The antibody described here covers a mostly beta-strand surface of hydroxyisourate hydrolase, where nonpolar side chains lie among acidic ones and some of the backbone is open to hydrogen bonding. The structures and binding effects below are all model predictions, and none is an experimental finding.

Target sequence: MNAGISIHVVDVATGKVAEGLTVSVERLKDGNRELTCAGQIAANGLFAELADHSEMFEPGQYEVCLDVADFYRAQGIQLPQVPFLDVLVYRFGLDDPQQHYHLPFKLTAWGLSCFRGGA

Starting antibody Fv: VH: QVQLVQSGAEVKKPGASVKVSCKASGYTFTPSIINWVRQATGQGLEWMGWMFIGTGSTGYAQKFQGRVTMTRNTSISTAYMELSSLRSEDTAVYYCARAPANSPTGTYLVMDVWGQGTTVTVSS VL: QSVLTQPPSVSAAPGQKVTISCSGSSSDVNLDYAYWYQQLPGTAPKLLIYSVNKRASGIPDRFSGSKSGTSATLGITGLQTGDEADYYCGTQEGKNRFNAVFGGGTKLTVL

Co-folded model of the target and the binder:
């Protein structure tokens, strides 16, 4: 696998990939936020073009943001007025940018599972 | 210094398409976000969508989904917006606007540099 | 979907103070990200205020912003005839951090 970050998202409630889910990756540095990339989950469940941009990543603290509530509302799912998961934020450290960091998210409107793969 | 310069006015017939260009200068085009906003005569601003220039990923306003296509050519620092199936109510000034990808507050909604606007007239 | 509501017009004399309101539904609008644009006649919009109360570079301190509940407010003191313009508020559309929505605009007349 190429160096950098890859993201895969499955909607566990349907067993299908979360195609169209908005995703962003931000780097946190000295109280400043840098948007590294943003886009939407593709039909194969990946934000795969992220891995082709490995030169965009330096050692540091990163956040993946997933727009979970918007995703389920777009599918017509009724959510509480204050949704349990809204924008999900997954903060992690990237120490060696020559390694591959795979983040496999499994979601419902009510929960998540993710931990590093791909190493 | 930082500028967005748009292509010239267009006159189109209903059913045609229009493609407006937006050339950036004076800053690093990637990473940045280009938004497109239109304004009909005597009316308010209407947001059409955004593009993250680095990957080419887009998000379109619901109203324009299926009719708008945003593209870019990073080698010439140019973004494009194409609107298809034009109707008379698409007559407007079309703006491109930059949202910087670097923010101490984490907000990327703010458009700090705007192009001069491109008038598109759709007449029967 | 949520709509940002602004008064269609406001007016005041030179040297006076004016405020422009921007209101939305509480369920679909997060005015923690409110921003304001000035559009002088025949020109593109210009950023005045972002993140509720932060002035853009080069904007004089007589322009200010605030928020209370589901309403954001632009304040302009020491009105000048050059302030005669349309003013637009905006924020994020729903919860998407990249999608924008604008208010209908407020025409300021300086008499």

Residues are numbered sequentially along each chain, with no antibody numbering scheme. Antibody residues are marked heavy or light, and unmarked residues belong to the target. Each step makes one substitution in the reference, meaning the best design so far, and is judged against it. The starting design is the first reference.

Flag on heavy G106->D: a large predicted affinity loss. This CDR-H3 glycine only grazes E26 and R33, and the aspartate variant has no reliable bound structure to inspect. An acid near E26 may be repelled, or the loop may need a backbone shape that glycine adopts more easily.

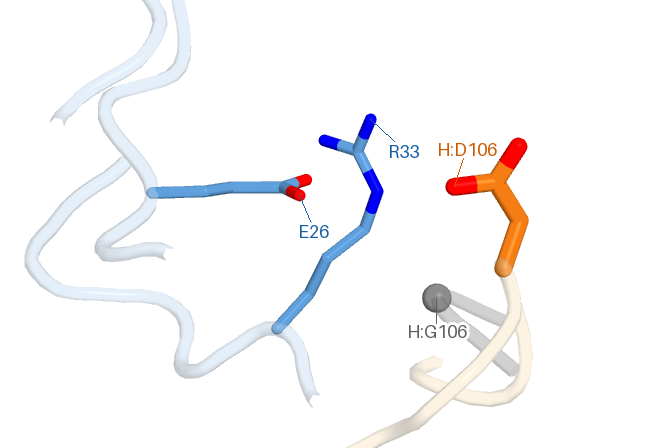
Heavy G106->D, with the old residue in gray, the new one in orange, and target residues E26 and R33 in blue. Here and below, any dashes link polar atoms that lie close in one sampled model; only those that persist from model to model count as bonds in the text.

Heavy Y108->P against this target: strongly unfavorable in the model. The tyrosine, also in CDR-H3, lies against E26 and L35 and hydrogen-bonds to E26 and the L35 backbone. The proline variant cannot be placed with confidence. Proline lacks both the reach and the hydroxyl for those contacts, and it may also distort the loop.

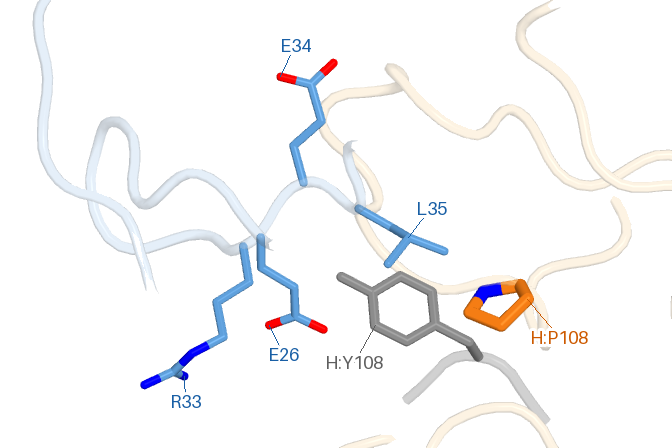
Heavy Y108->P beside target residues E26, R33, E34 and L35.

Bottom line on heavy T55->I: predicted binding is about the same. The CDR-H2 threonine sits at the fringe of C37, A38, E49 and H53, whereas isoleucine settles against C37, E49, H53 and M56. The contacts do not explain why the closer fit earns nothing, and threonine stays.

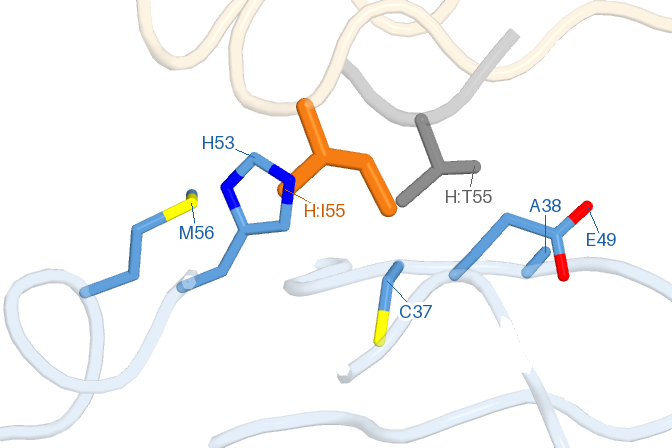
Heavy T55->I among target residues C37, A38, E49, H53 and M56.

Summary for heavy Y108->K: a major predicted setback. Lysine might seem a natural partner for the acidic E26, yet no dependable complex emerges. A flexible, charged chain is probably a poor replacement for a ring that covers L35 while holding a hydroxyl in position.

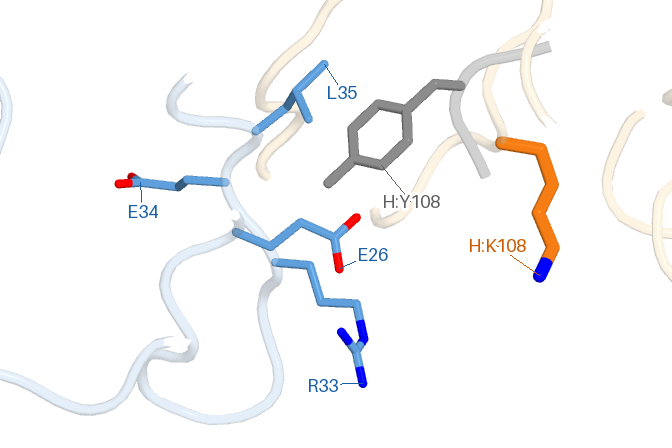
Heavy Y108->K overlaid on the reference pose, near target residues E26, R33, E34 and L35.

Flag on heavy F52->Y: little change expected in affinity. This CDR-H2 phenylalanine rests on the strand formed by L35, T36 and C37. Tyrosine keeps that packing and adds hydrogen bonds to the backbone of L35 and T36, while heavy T55 comes to lie against C37. The new bonds may only repay the cost of taking a hydroxyl out of water. The reference is unchanged.

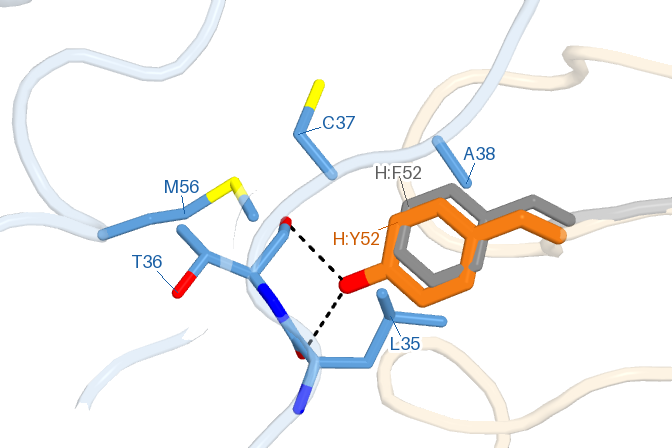
Heavy F52->Y with target residues L35, T36, C37, A38 and M56.

Heavy Y108->V against this target: computed to be strongly unfavorable. The model finds no convincing way to seat this variant. Valine is nonpolar, but it is short and its side chain cannot hydrogen-bond, which suggests that hydrophobicity alone does not replace the tyrosine's hold on E26 and L35.

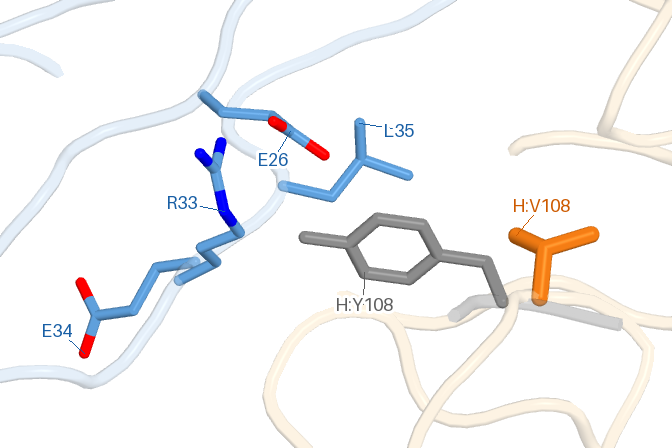
Heavy Y108->V overlaid on the reference pose, with target residues E26, R33, E34 and L35.

Bottom line on heavy F52->I: greatly improved predicted binding, and this variant becomes the reference. Isoleucine touches L35, T36 and C37 just as phenylalanine does, so the visible differences lie elsewhere. Heavy T55 now presses against T36 and M56 and hydrogen-bonds to the T36 backbone. Meanwhile, heavy S57 loses its hydrogen bond to the A38 backbone, and light R97 loses its bond to S24. A plausible reading is that a compact, branched side chain lets CDR-H2 settle in a way that neither aromatic ring allows. Notice that comparing contacts at the substituted position alone would miss the rearrangement.

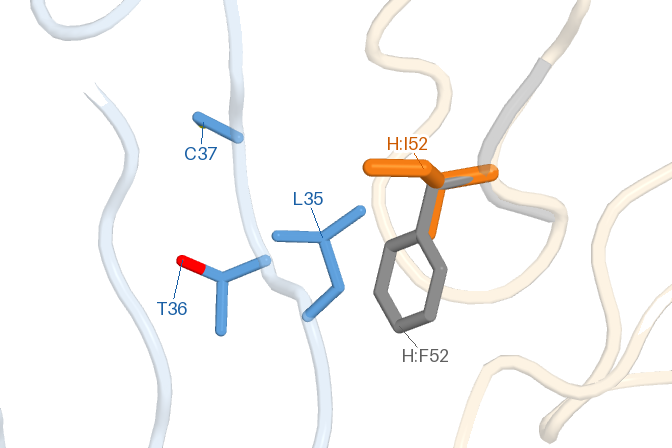
Heavy F52->I at target residues L35, T36 and C37, with the earlier antibody overlaid on the variant's pose.

Summary for light R97->P: a severe setback in the prediction. In the reference, this CDR-L3 arginine lies against D67 and forms a salt bridge with it. With proline, the bound arrangement becomes uncertain. Losing the charge pair is a likely cause, though proline's constraint on the backbone could contribute.

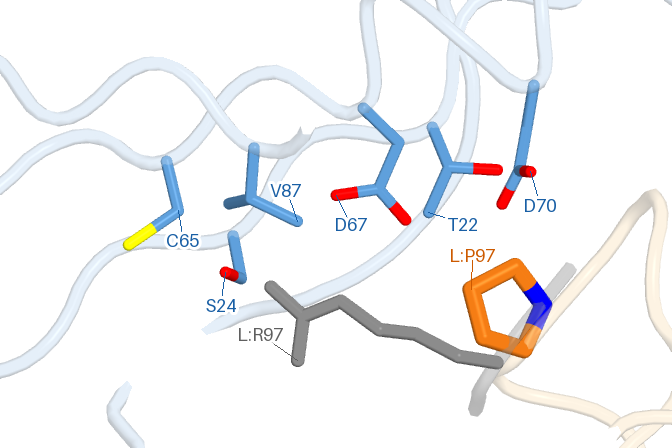
Light R97->P overlaid on the reference pose, near target residues T22, S24, C65, D67, D70 and V87.

Flag on heavy N102->E: essentially no shift in modelled affinity. The CDR-H3 asparagine skims N32, R33 and E34. Glutamate makes firmer contact with E34 but brings like charges together, and the effects may cancel. The substitution is not carried forward.

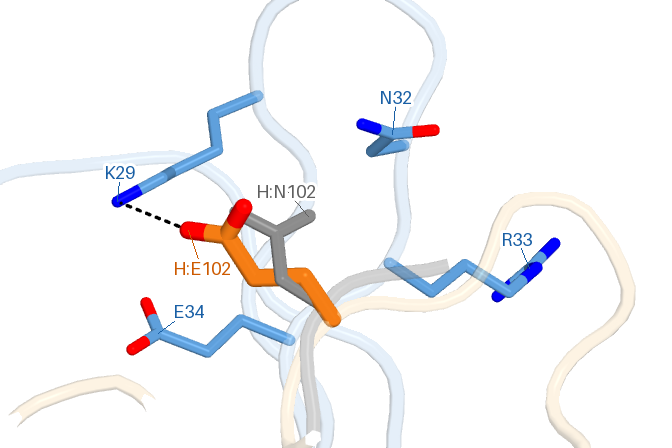
Heavy N102->E near target residues K29, N32, R33 and E34.

Light F98->P against this target: predicted to be unfavorable. The CDR-L3 phenylalanine spreads across T22, S24, L35 and A38, and of these proline reaches only L35. Its neighbors shift too. Light K95 gains a salt bridge with D86 and contact with V87 but loses a backbone hydrogen bond to T22, while light R97 gains contact with T22 and gives up its salt bridge with D67. The gains apparently fail to cover the losses.

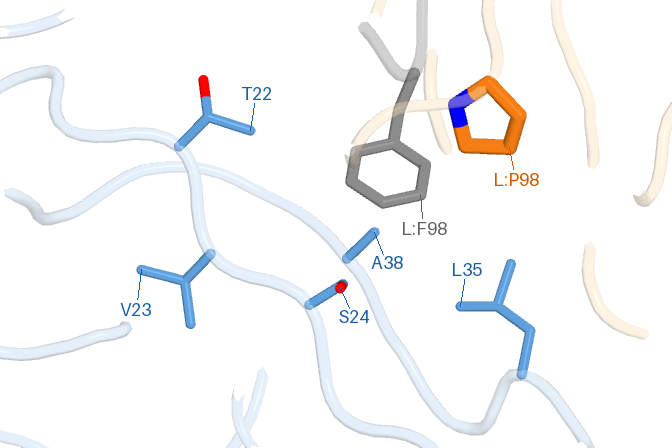
Light F98->P with target residues T22, V23, S24, L35 and A38.

Bottom line on heavy G56->S: computed binding is largely unaffected. Glycine in CDR-H2 hardly meets H53, whereas serine hydrogen-bonds to it. Such a bond may be worth little more than the bonds to water that it replaces, and the reference keeps glycine.

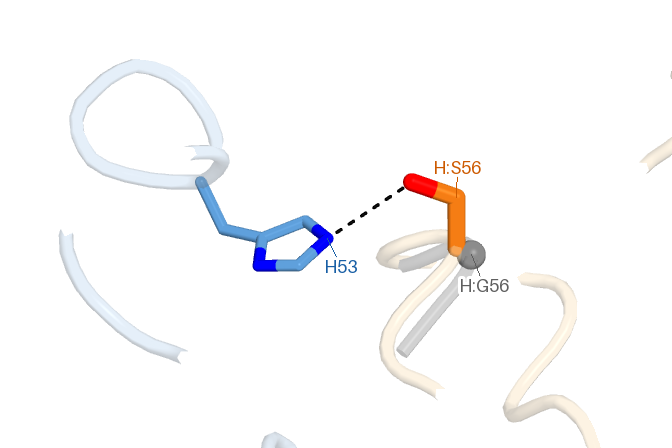
Heavy G56->S beside target residue H53.

Summary for light G94->R: a predicted improvement, which joins heavy I52 in the new reference. The CDR-L3 glycine scarcely reaches D70, on a target helix, while arginine lies against it. Next door, light K95 gains a backbone hydrogen bond to Q40, and light N96 gains contact with the same residue. A positive side chain suits an acidic neighbor, but no salt bridge is modelled, so the benefit may come from general electrostatic attraction and a better seated loop.

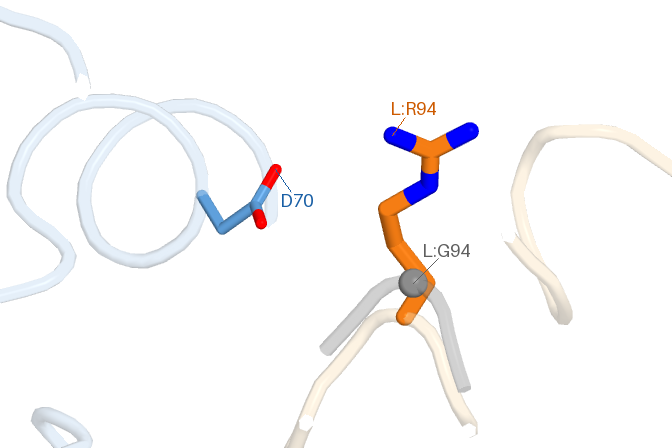
Light G94->R beside target residue D70.

Flag on heavy N102->E, now made in the updated reference: no appreciable change in predicted affinity. Here asparagine already rests against E34. Glutamate keeps that contact and again puts an acid next to an acid, with any repulsion perhaps softened by water. Asparagine stays.

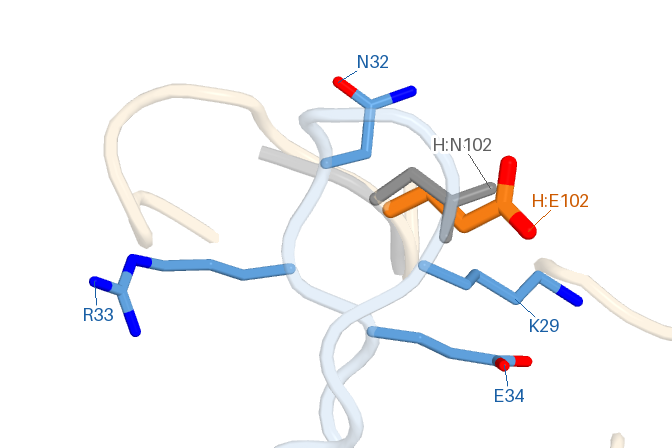
Heavy N102->E with target residues K29, N32, R33 and E34.

Light R97->H against this target: highly unfavorable as modelled. Histidine still hydrogen-bonds to D67, but the arginine's packing and salt bridge are gone. Because histidine is shorter and mostly uncharged at neutral pH, and does not constrain the backbone as proline does, this step strengthens the inference that charge and reach matter here.

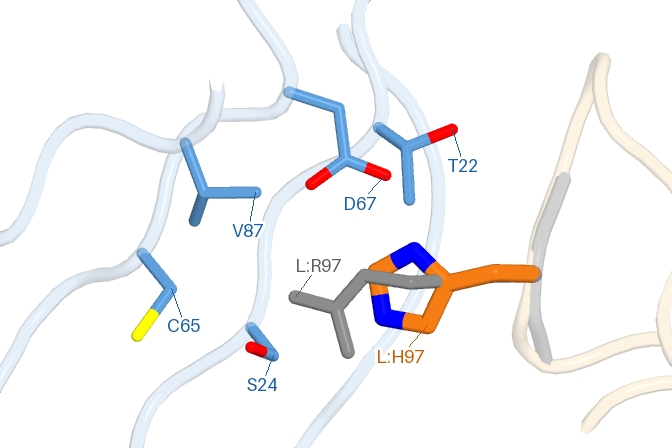
Light R97->H among target residues T22, S24, C65, D67 and V87.

Bottom line on light F98->E: much poorer predicted binding. The ring that spans T22, S24, L35 and A38 is removed, and no trustworthy bound structure results. Burying a carboxylate on this uncharged patch would be costly, which may explain why glutamate fares so badly where nonpolar proline retains some contact.

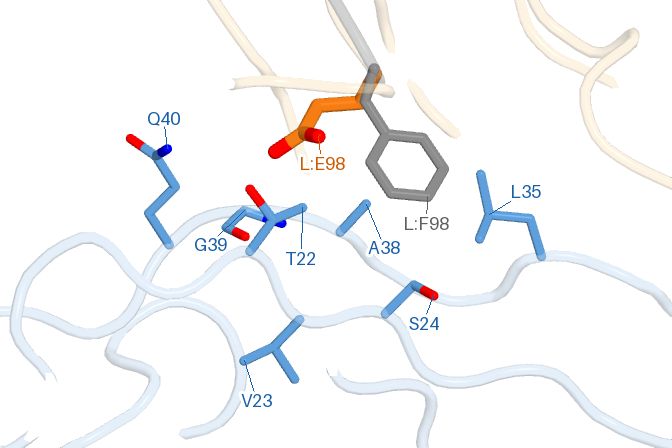
Light F98->E overlaid on the reference pose, near target residues including T22, S24, L35, A38 and Q40.

Summary for heavy Y108->K, repeated in the present reference: a computed setback. This time the variant can be placed, and lysine keeps contact with L35 while losing both the packing and the hydrogen bond at E26. The salt bridge one might expect does not form. The penalty is milder than in the starting design, possibly because the rest of the interface now holds the antibody in position.

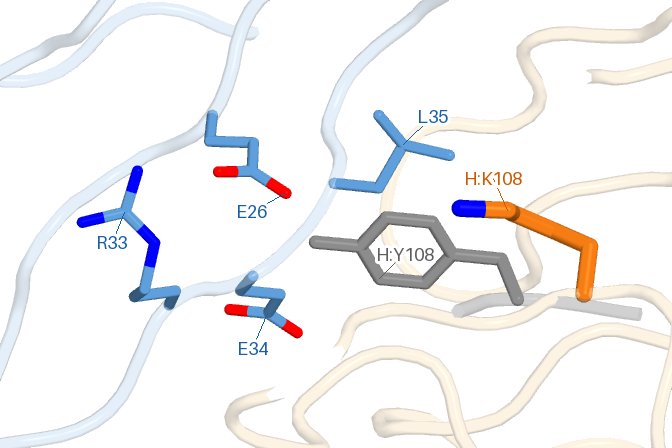
Heavy Y108->K with target residues E26, R33, E34 and L35.

Flag on heavy S57->Y: a predicted affinity loss. The CDR-H2 serine sits against C37 and E49 and hydrogen-bonds to E49. Tyrosine preserves all of this and extends to F47, H53 and M56, but heavy T58 loses its backbone hydrogen bond to E49. The bulky ring may push the loop out of place, so touching more of the target need not mean fitting it better.

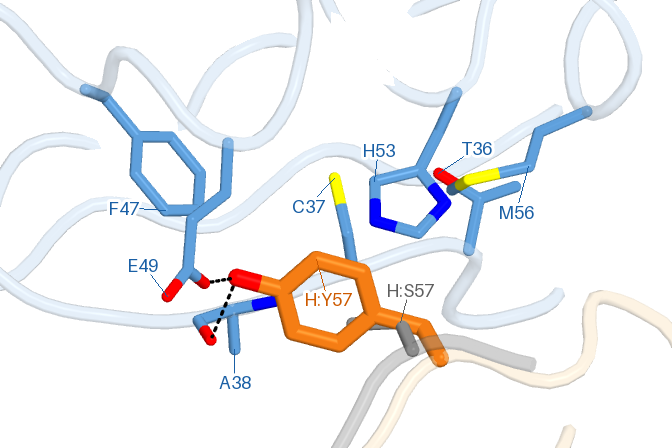
Heavy S57->Y among target residues including C37, F47, E49, H53 and M56.

The best design of the series is therefore heavy F52->I/light G94->R. It ranks far above the starting design in predicted binding, and its interface is modelled with confidence.

Final antibody Fv: VH: QVQLVQSGAEVKKPGASVKVSCKASGYTFTPSIINWVRQATGQGLEWMGWMIIGTGSTGYAQKFQGRVTMTRNTSISTAYMELSSLRSEDTAVYYCARAPANSPTGTYLVMDVWGQGTTVTVSS VL: QSVLTQPPSVSAAPGQKVTISCSGSSSDVNLDYAYWYQQLPGTAPKLLIYSVNKRASGIPDRFSGSKSGTSATLGITGLQTGDEADYYCGTQERKNRFNAVFGGGTKLTVL

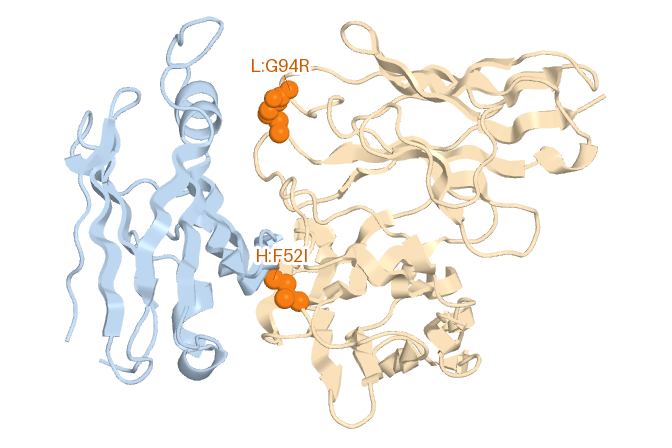
The whole final complex, with the target in pale blue, the antibody in pale orange, and the side chains of heavy F52->I/light G94->R as orange spheres.

Taken together, the predictions favor a binder that grips the target strand from R33 to A38 with several loops. Heavy A101 and heavy S103 pair backbone to backbone with L35 and R33, and heavy W50 covers A38, although no step tests these positions. Over L35, T36 and C37, heavy position 52 does best with a compact, branched isoleucine in place of phenylalanine or tyrosine. Aromatic rings are favored elsewhere around L35: tyrosine at heavy 108, which also hydrogen-bonds to E26, and phenylalanine at light 98, which reaches across to T22 and S24. At the acidic D67 and D70, the preference is for arginine at light 97 and light 94, the former making a salt bridge.

The predictions also favor keeping glycine at heavy 106 and a small serine at heavy 57. They argue against acids at heavy 106 and light 98, against proline at heavy 108, light 97 or light 98, and against partial stand-ins such as lysine or valine for heavy Y108 and histidine for light R97. The alternatives tried at heavy 55, 56 and 102 are tolerated but bring no predicted gain, so an extra contact is worth pursuing only when the surrounding loop still fits, and even then it may add nothing.